# Designing against a ringed phenylalanine on Cmr5

A phenylalanine stands exposed on the face of this target, with lysines and arginines scattered around it. It's a greasy, aromatic patch in a positively charged neighborhood, so a binder here must satisfy two kinds of chemistry at once.

The target is the CRISPR type III-B/RAMP module-associated protein Cmr5 from Betaproteobacteria, possibly a single domain of it. Here is its sequence: MQTLQQERAKHALKEVKALKDEKKEDGNKLTARASELPFMIHVNGLGQAAAFFKSKGDKDGYGRIYGLLSGWLTQPGRPFAGKADLMEAITQSDLNIYRMAQTEAMQYMDWVKKFANAYLKSEK

The binder is a minibinder of 91 residues, and this is the first parent: DTAIERLARRMKEDIVEVFREDGIEVTEEDEEVLMKLLEIFLRKAREEDADDGDGGGDDDDEDGFSIDDQMDVLSAVFDAMYDRVEERQAQ

Predicted structure:
Amino acid sequence: MQTLQQERAKHALKEVKALKDEKKEDGNKLTARASELPFMIHVNGLGQAAAFFKSKGDKDGYGRIYGLLSGWLTQPGRPFAGKADLMEAITQSDLNIYRMAQTEAMQYMDWVKKFANAYLKSEK
Amino acid sequence: DTAIERLARRMKEDIVEVFREDGIEVTEEDEEVLMKLLEIFLRKAREEDADDGDGGGDDDDEDGFSIDDQMDVLSAVFDAMYDRVEERQAQ
């Protein structure tokens, strides 16, 4: 019997290992982004944090970490299931779905952060 | 520059808590570096806002720093801290 926490951890581990195997991004940059995103969501909300990351593009780990969160929240059974991308989902969802997604994002990103610290920190 | 110092201390406390939750040691030297970096980056953000020429309307924060300014500063400080952690491990 798998819990939702196990599903979050499984997905996060798979994606973090993929980032490690790509070796395209500085591991410390990826770890910094993964560590700050759940905190930014907590303080400023999912919409502001996601928009900030999206605005930075594909440099310094912002785009890759945004992609992990977007990919998780849009999976079947998740708050934004069926949406093509996180920003569209955020702007189109009602308040209840948005709040569910915000909570889910923080819990998922905690796993991404832990695995980034374990596997990506000191990558270089 | 009491406003910058007050915001920098608040941000430092938050950042230190995040690092400790992640199992990363934060020394007193690290905290001193954090304060200096936060003050430097917040002053830069204030300067850039003043150079817009738009006269900067009322900011959405009490300390005169937008949410985007604070997130930019946070990211820069996180970069610096992870660089320090890597340098410490490479010794």

The phenylalanine is Phe39 of the target. Beside it lie target residues Met40, Asn44 and Phe52, and the charge comes from Lys29, Arg33, Lys56 and Lys113. The binder met them with two helices, its first and its third. Asp14 and Val18 on helix 1 and Leu74 on helix 3 packed against Phe39, while Asp22, Asp72 and Asp79 paired with the positive charges.

Structures and binding changes alike were computed, and no experiment has confirmed them. Each variant was compared with the parent, the best design so far.

## p.Asp72Gln + p.Asp83Asn

Both changes fell on helix 3. In the parent, binder Asp72 packed on target Phe52 and formed a salt bridge with Lys56. Asp83 only grazed Asn28.

In our computational screen, the pair was predicted to weaken binding, so the parent stayed. Gln72 kept just a light touch on Phe52, and Asn83 had no lasting contact. A likely reason is that glutamine has no charge to offer Lys56.

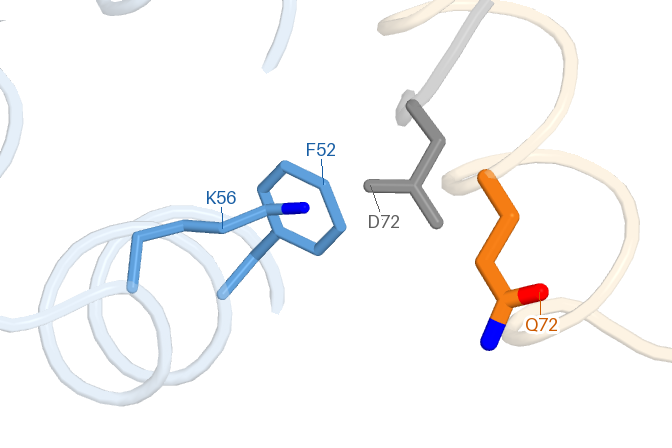
Close-up of p.Asp72Gln, with the old side chain in gray, the new one in orange, and target residues Phe52 and Lys56 in blue. Here and below, any dashes link polar atoms that lie close in one sampled model; the description keeps to bonds found in a majority of the models.

## p.Asp14Gln + p.Ile15Leu

These neighbors sit on helix 1. Asp14 packed on target Phe39; Ile15 had no steady partner.

Following this pair, the target was predicted to be bound better than by the parent, and the variant became the new parent. Gln14 still packed on Phe39, and Leu15 now touched it lightly. Perhaps an uncharged side chain simply suits an aromatic ring better than an acid does, though the two changes were never separated.

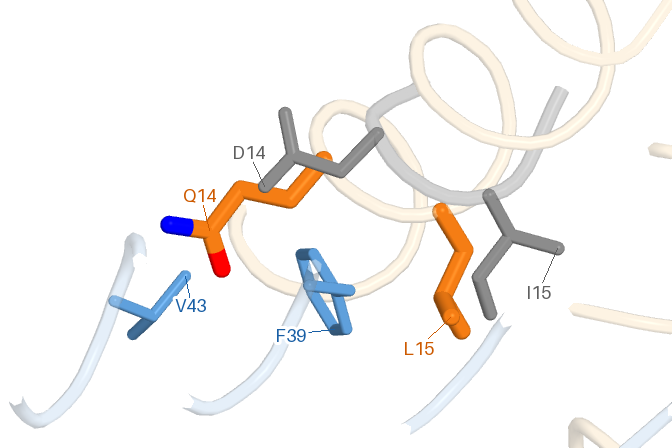
Close-up of p.Asp14Gln + p.Ile15Leu, with target residues Phe39 and Val43.

## p.Asp22Asn + p.Asp72Pro

Now one change on each helix. Asp22, on helix 1, held target Lys113 in a salt bridge and hydrogen-bonded to Ser35. Asp72, on helix 3, bridged to Lys56 and packed on Phe52.

If I had to sum up the predicted effect in a word, it'd be worse, and by a large margin. The parent was kept. Asn22 retained a hydrogen bond to Lys113, Pro72 merely brushed Phe52, and the modelled binder shifted on the target. Both changes removed a negative charge facing a lysine, which probably hurt.

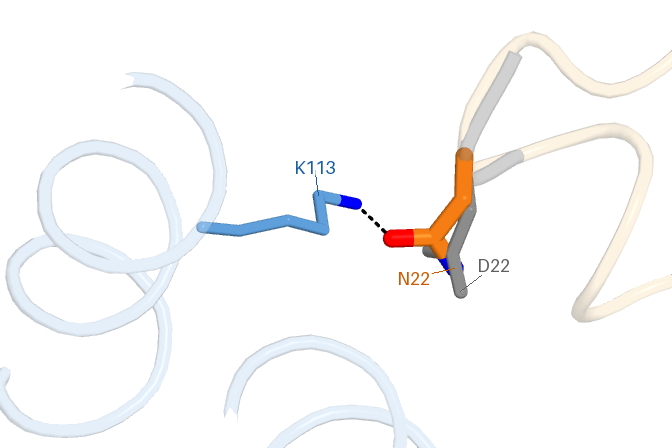
Close-up of p.Asp22Asn beside target Lys113, with the old binder laid onto the new pose.

## p.Asp22Tyr + p.Phe78Val

Asp22 returned, still paired with target Lys113 and Ser35. Its partner this time was Phe78 on helix 3, which packed on Ser35, Glu36 and Phe39.

In our computational screen, this variant was predicted to weaken binding greatly, and the parent remained in place. Tyr22 packed on Pro38 and Asp110 and hydrogen-bonded to the backbone of Met106. Val78 kept only Phe39, and the binder shifted again. Tyrosine can't replace the acid's charge next to Lys113, a plausible part of the loss.

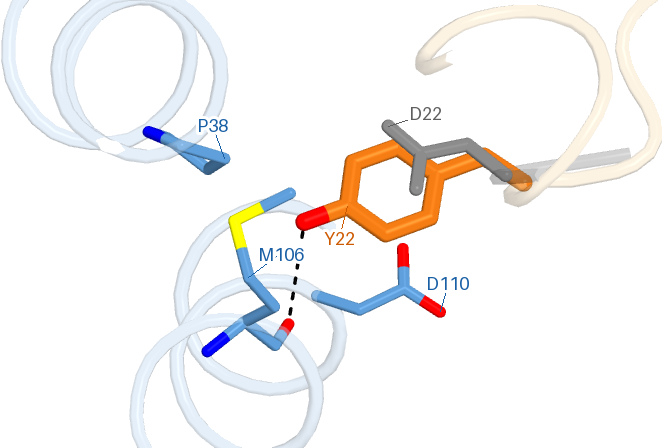
Close-up of p.Asp22Tyr near target residues Pro38, Met106 and Asp110, with the old binder laid onto the new pose.

## p.Asp22Tyr + p.Phe78Thr

The same parent was tested with the same tyrosine, but threonine at position 78. The old contacts were those just described: Asp22 with target Lys113 and Ser35, Phe78 with Ser35, Glu36 and Phe39.

Following these changes, the target was predicted to be bound far worse than by the parent, which carried on. The model didn't settle on a trustworthy placement, so new contacts can't be read. Threonine is smaller and more polar than phenylalanine, so a poorer fit in this greasy spot is a reasonable guess.

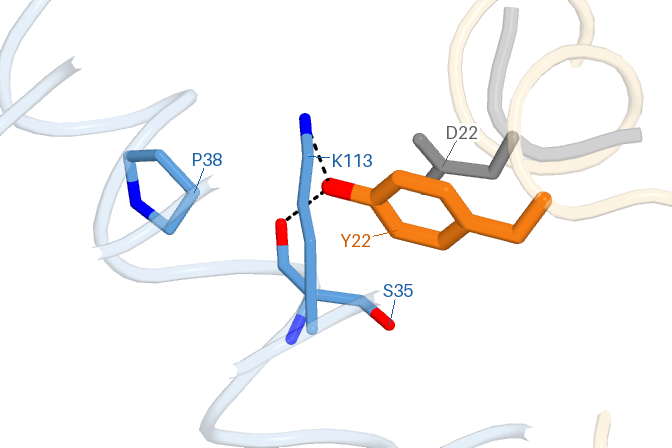
Close-up of p.Asp22Tyr, with target residues Ser35, Pro38 and Lys113.

## p.Ser75Trp + p.Tyr82Phe

Both positions are on helix 3. Ser75 hydrogen-bonded to target Glu36 and Tyr62 and packed on Phe52. Tyr82 packed on Asn28, Thr31 and Ala32.

In a word, the prediction was worse, again by a wide margin, and the parent held. No reliable placement came out of the model, so there are no new contacts to interpret. Size offers one explanation: tryptophan is far bulkier than serine, and that spot was already closely lined by the target.

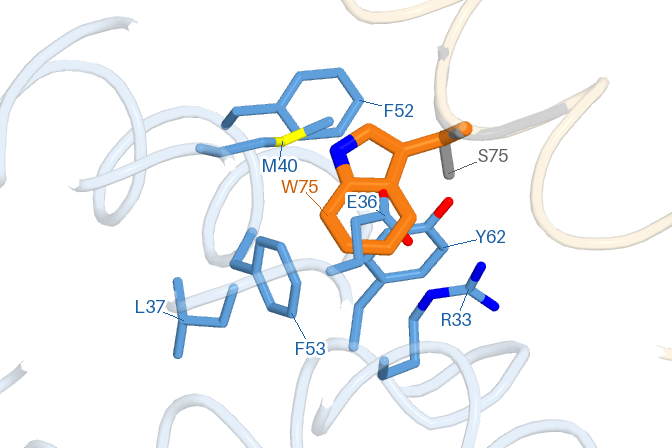
Close-up of p.Ser75Trp laid onto the earlier design's pose, with target residues Arg33, Glu36, Leu37, Met40, Phe52, Phe53 and Tyr62.

## p.Ile67Leu + p.Asp79Gln

Two more helix 3 positions. Ile67 lightly touched target Asn44 and Gln48. Asp79 made salt bridges with Lys29 and Arg33.

In our computational screen, the pair was predicted to strengthen binding, and it became the new parent. Leu67 packed on Gln48, while Gln79 exchanged the salt bridges for a hydrogen bond to Arg33. The contacts don't really explain the gain, since charge pairs were lost along the way.

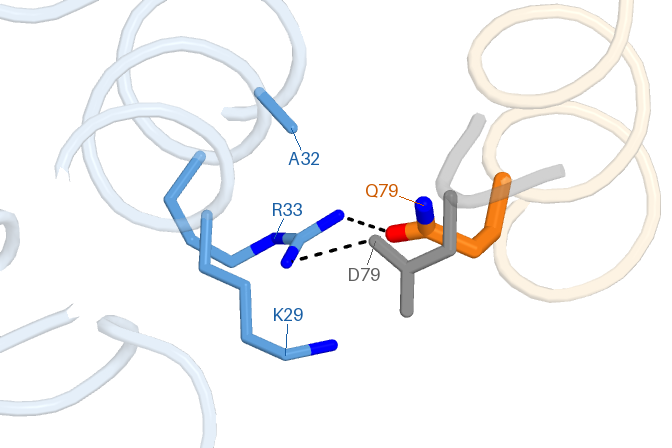
Close-up of p.Asp79Gln, with target residues Lys29, Ala32 and Arg33.

## p.Asp72Glu + p.Leu74Gln

We came back to position 72 on helix 3, where Asp72 in the current parent only skimmed target Phe52 and Lys56. Nearby Leu74 packed on Phe39.

Following this pair, the target was predicted to be bound better than by the parent, so the variant was carried forward. Glu72 packed on Phe52 and formed a salt bridge with Lys56. Gln74 stayed on Phe39 and added a hydrogen bond to Asn44. Glutamate's longer side chain probably reached the lysine more easily.

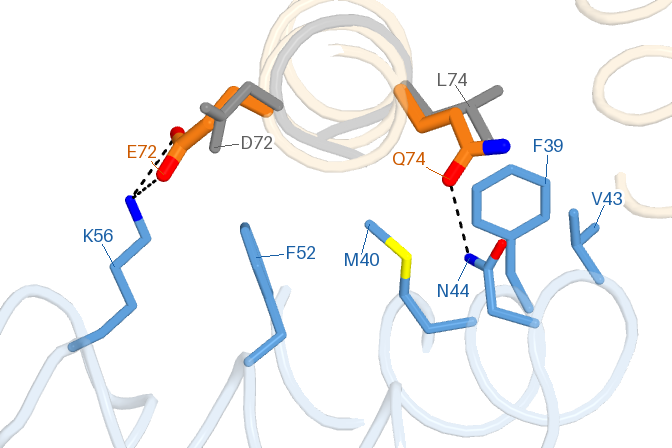
Close-up of p.Asp72Glu + p.Leu74Gln, with target residues Phe39, Met40, Val43, Asn44, Phe52 and Lys56.

## p.Asp22Glu + p.Tyr82Gly

On helix 1, Asp22 packed on target Lys113 and bridged to it. On helix 3, Tyr82 packed on Ala32.

The one-word prediction was worse, and strongly so; the parent didn't change. Glu22 kept the salt bridge but lost the packing on Lys113, and Gly82 touched nothing steadily. Glycine has no side chain with which to cover Ala32, which likely contributed.

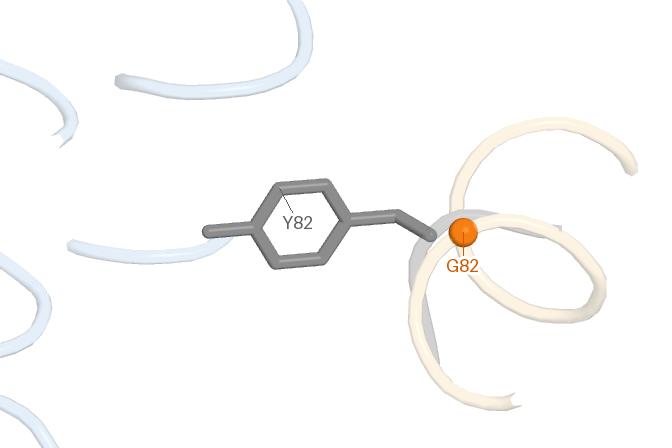
Close-up of p.Tyr82Gly with the old binder laid onto the new pose; no target residue lies close enough to be drawn.

## p.Leu15Tyr + p.Gln89Met

Leu15, on helix 1, packed on target Phe39. Gln89, near the end of helix 3, had no steady contact.

In our computational screen, these changes were predicted to weaken binding, and the parent stayed. Tyr15 still packed on Phe39, and Met89 remained without a partner. Elsewhere, Gln74 moved its packing from Phe39 to Met40. None of this clearly accounts for the result.

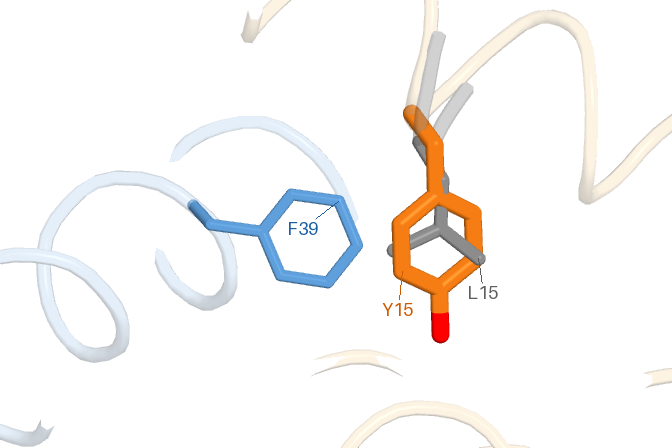
Close-up of p.Leu15Tyr against target Phe39.

## p.Asp22Glu + p.Phe78Val

Here were two familiar positions in a new pairing. Asp22 packed on and bridged to target Lys113; Phe78 packed on Ser35, Glu36 and Phe39.

Following the pair, the target was predicted to be bound far worse than by the parent, which we kept. Glu22 held its salt bridge without the packing, and Val78 reached only Phe39. Valine's smaller side chain probably left part of the surface uncovered.

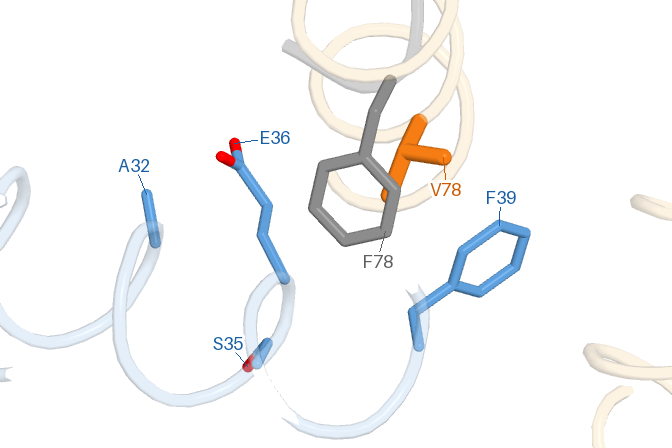
Close-up of p.Phe78Val, with target residues Ala32, Ser35, Glu36 and Phe39.

## p.Glu17Asp + p.Glu72Gly

Glu17, on helix 1, lightly touched target His42. Glu72, on helix 3, packed on Phe52 and bridged to Lys56.

Summed up in a word, the prediction was worse, so the parent survived. Asp17 had no steady contact, and Gly72 barely met Phe52. Losing the charged side chain opposite Lys56 is the likeliest cause, though the changes came together.

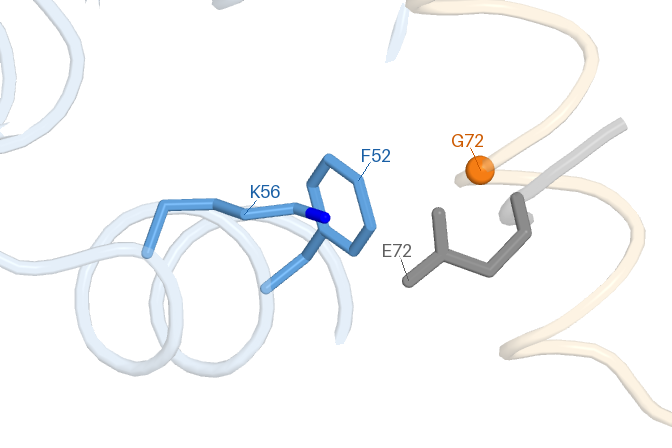
Close-up of p.Glu72Gly, with target residues Phe52 and Lys56.

## p.Met71Ile + p.Glu86Tyr

Both sit on helix 3. Met71 packed on target Asn44, Gln48 and Phe52, and Glu86 formed a salt bridge with Lys121.

In our computational screen, the variant was predicted to weaken binding, and the parent was retained. Ile71 kept its contacts and added Met40, while Tyr86 packed on Ser35. With contacts gained at both positions, the lost charge pair with Lys121 is a possible reason, but not a firm one.

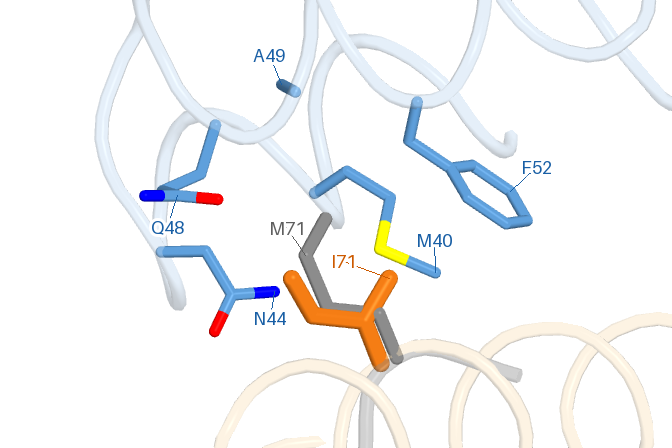
Close-up of p.Met71Ile, with target residues Met40, Asn44, Gln48, Ala49 and Phe52.

## p.Gln74Arg + p.Glu86Asp

Gln74 packed on target Phe39 and hydrogen-bonded to Asn44. Glu86, further along helix 3, bridged to Lys121.

Following these changes, the target was predicted to be bound worse than by the parent, which stayed put. Arg74 still packed on Phe39 but lost the hydrogen bond, and Asp86 made only glancing contacts with Asn28, Ser122 and Lys124. Adding positive charge to an already positive neighborhood may have counted against it.

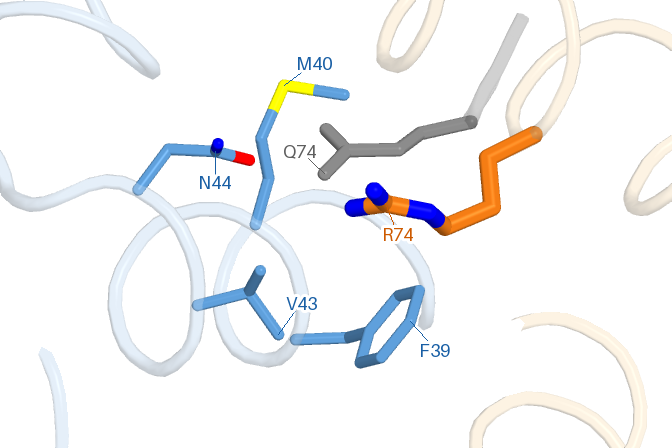
Close-up of p.Gln74Arg, with target residues Phe39, Met40, Val43 and Asn44.

## p.Val18His + p.Tyr82His

Two histidines, one per helix. Val18 on helix 1 packed on target Phe39, and Tyr82 on helix 3 packed on Ala32.

In a word, the prediction was better, and this became the new parent. His18 kept Phe39 and hydrogen-bonded to Ser35, including its backbone. His82 packed on Thr31 and Ala32, with hydrogen bonds to Thr31 and the backbone of Asn28. Histidine can pack and hydrogen-bond at once, which plausibly suits this mixed surface.

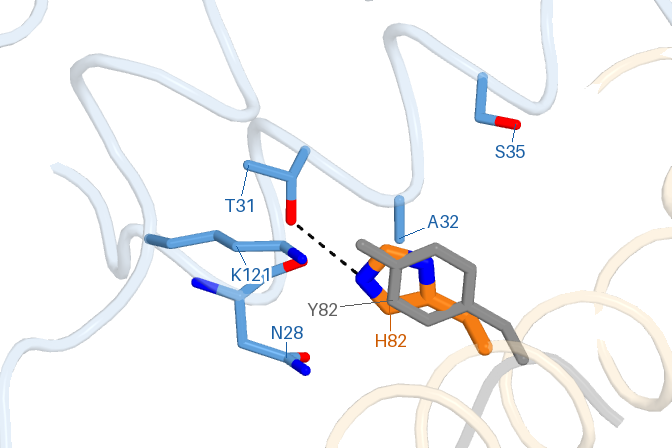
Close-up of p.Tyr82His, with target residues Asn28, Thr31, Ala32, Ser35 and Lys121.

## p.Phe78Val + p.Gln89His

Phe78 packed on target Ser35, Glu36 and Phe39. Gln89, which had gained a partner in the new parent, hydrogen-bonded to Lys121. Both are on helix 3.

In our computational screen, the pair was predicted to weaken binding, and the parent stood. Val78 packed on Ala32 and Glu36, and His89 found no steady contact. The smaller side chain at 78 again looks like a sensible explanation, with the lost hydrogen bond as a confounder.

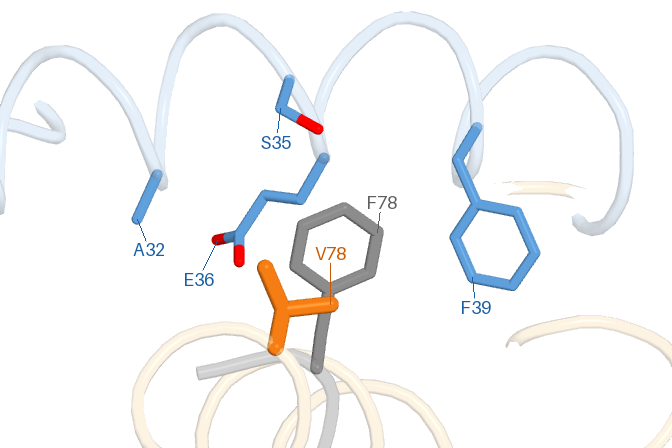
Close-up of p.Phe78Val, with target residues Ala32, Ser35, Glu36 and Phe39.

## The best design

The histidine pair's variant therefore finished as the overall best, predicted to bind far better than the starting design: DTAIERLARRMKEQLVEHFREDGIEVTEEDEEVLMKLLEIFLRKAREEDADDGDGGGDDDDEDGFSLDDQMEVQSAVFQAMHDRVEERQAQ

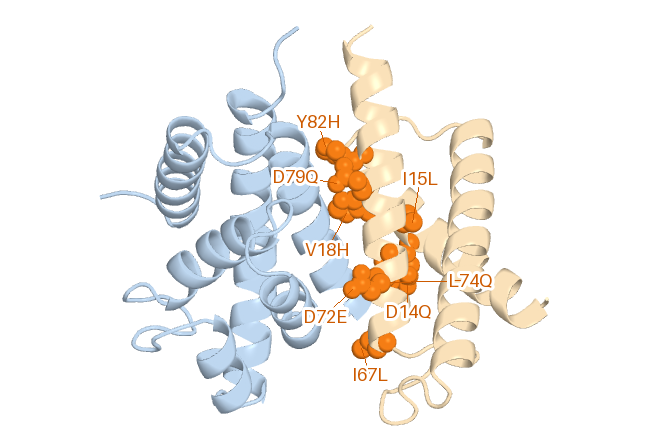
The whole final complex, with the target in pale blue, the binder in pale orange, and side chains that differ from the start as orange spheres.

## What this target wants from a binder

The predictions favor a broad side chain at binder position 78, over target Ser35, Glu36 and Phe39. Phenylalanine was the best choice there: valine lost in three different pairings and threonine in one.

They also favor an acid at position 72, facing Lys56. Glutamine, proline and glycine all fared worse, and glutamate arrived with a gain. At position 22, aspartate against Lys113 looks worth keeping. Asparagine, tyrosine and even glutamate came with large losses, though always alongside another change. Not every charge pair is sacred, however: glutamine at 79 was part of an improvement.

Around Phe39, the predictions favor side chains that pack without carrying charge: glutamine at 14 and 74, leucine at 15, histidine at 18. At 82, histidine was favored, while phenylalanine and glycine appeared in poor variants. Serine at 75 seems best left small.

Avoid shrinking position 78, removing the acid at 72, or adding positive charge near the lysines and arginines. Since every variant carried two changes, treat single-residue lessons as strongest where they recurred with different partners, as at 72 and 78.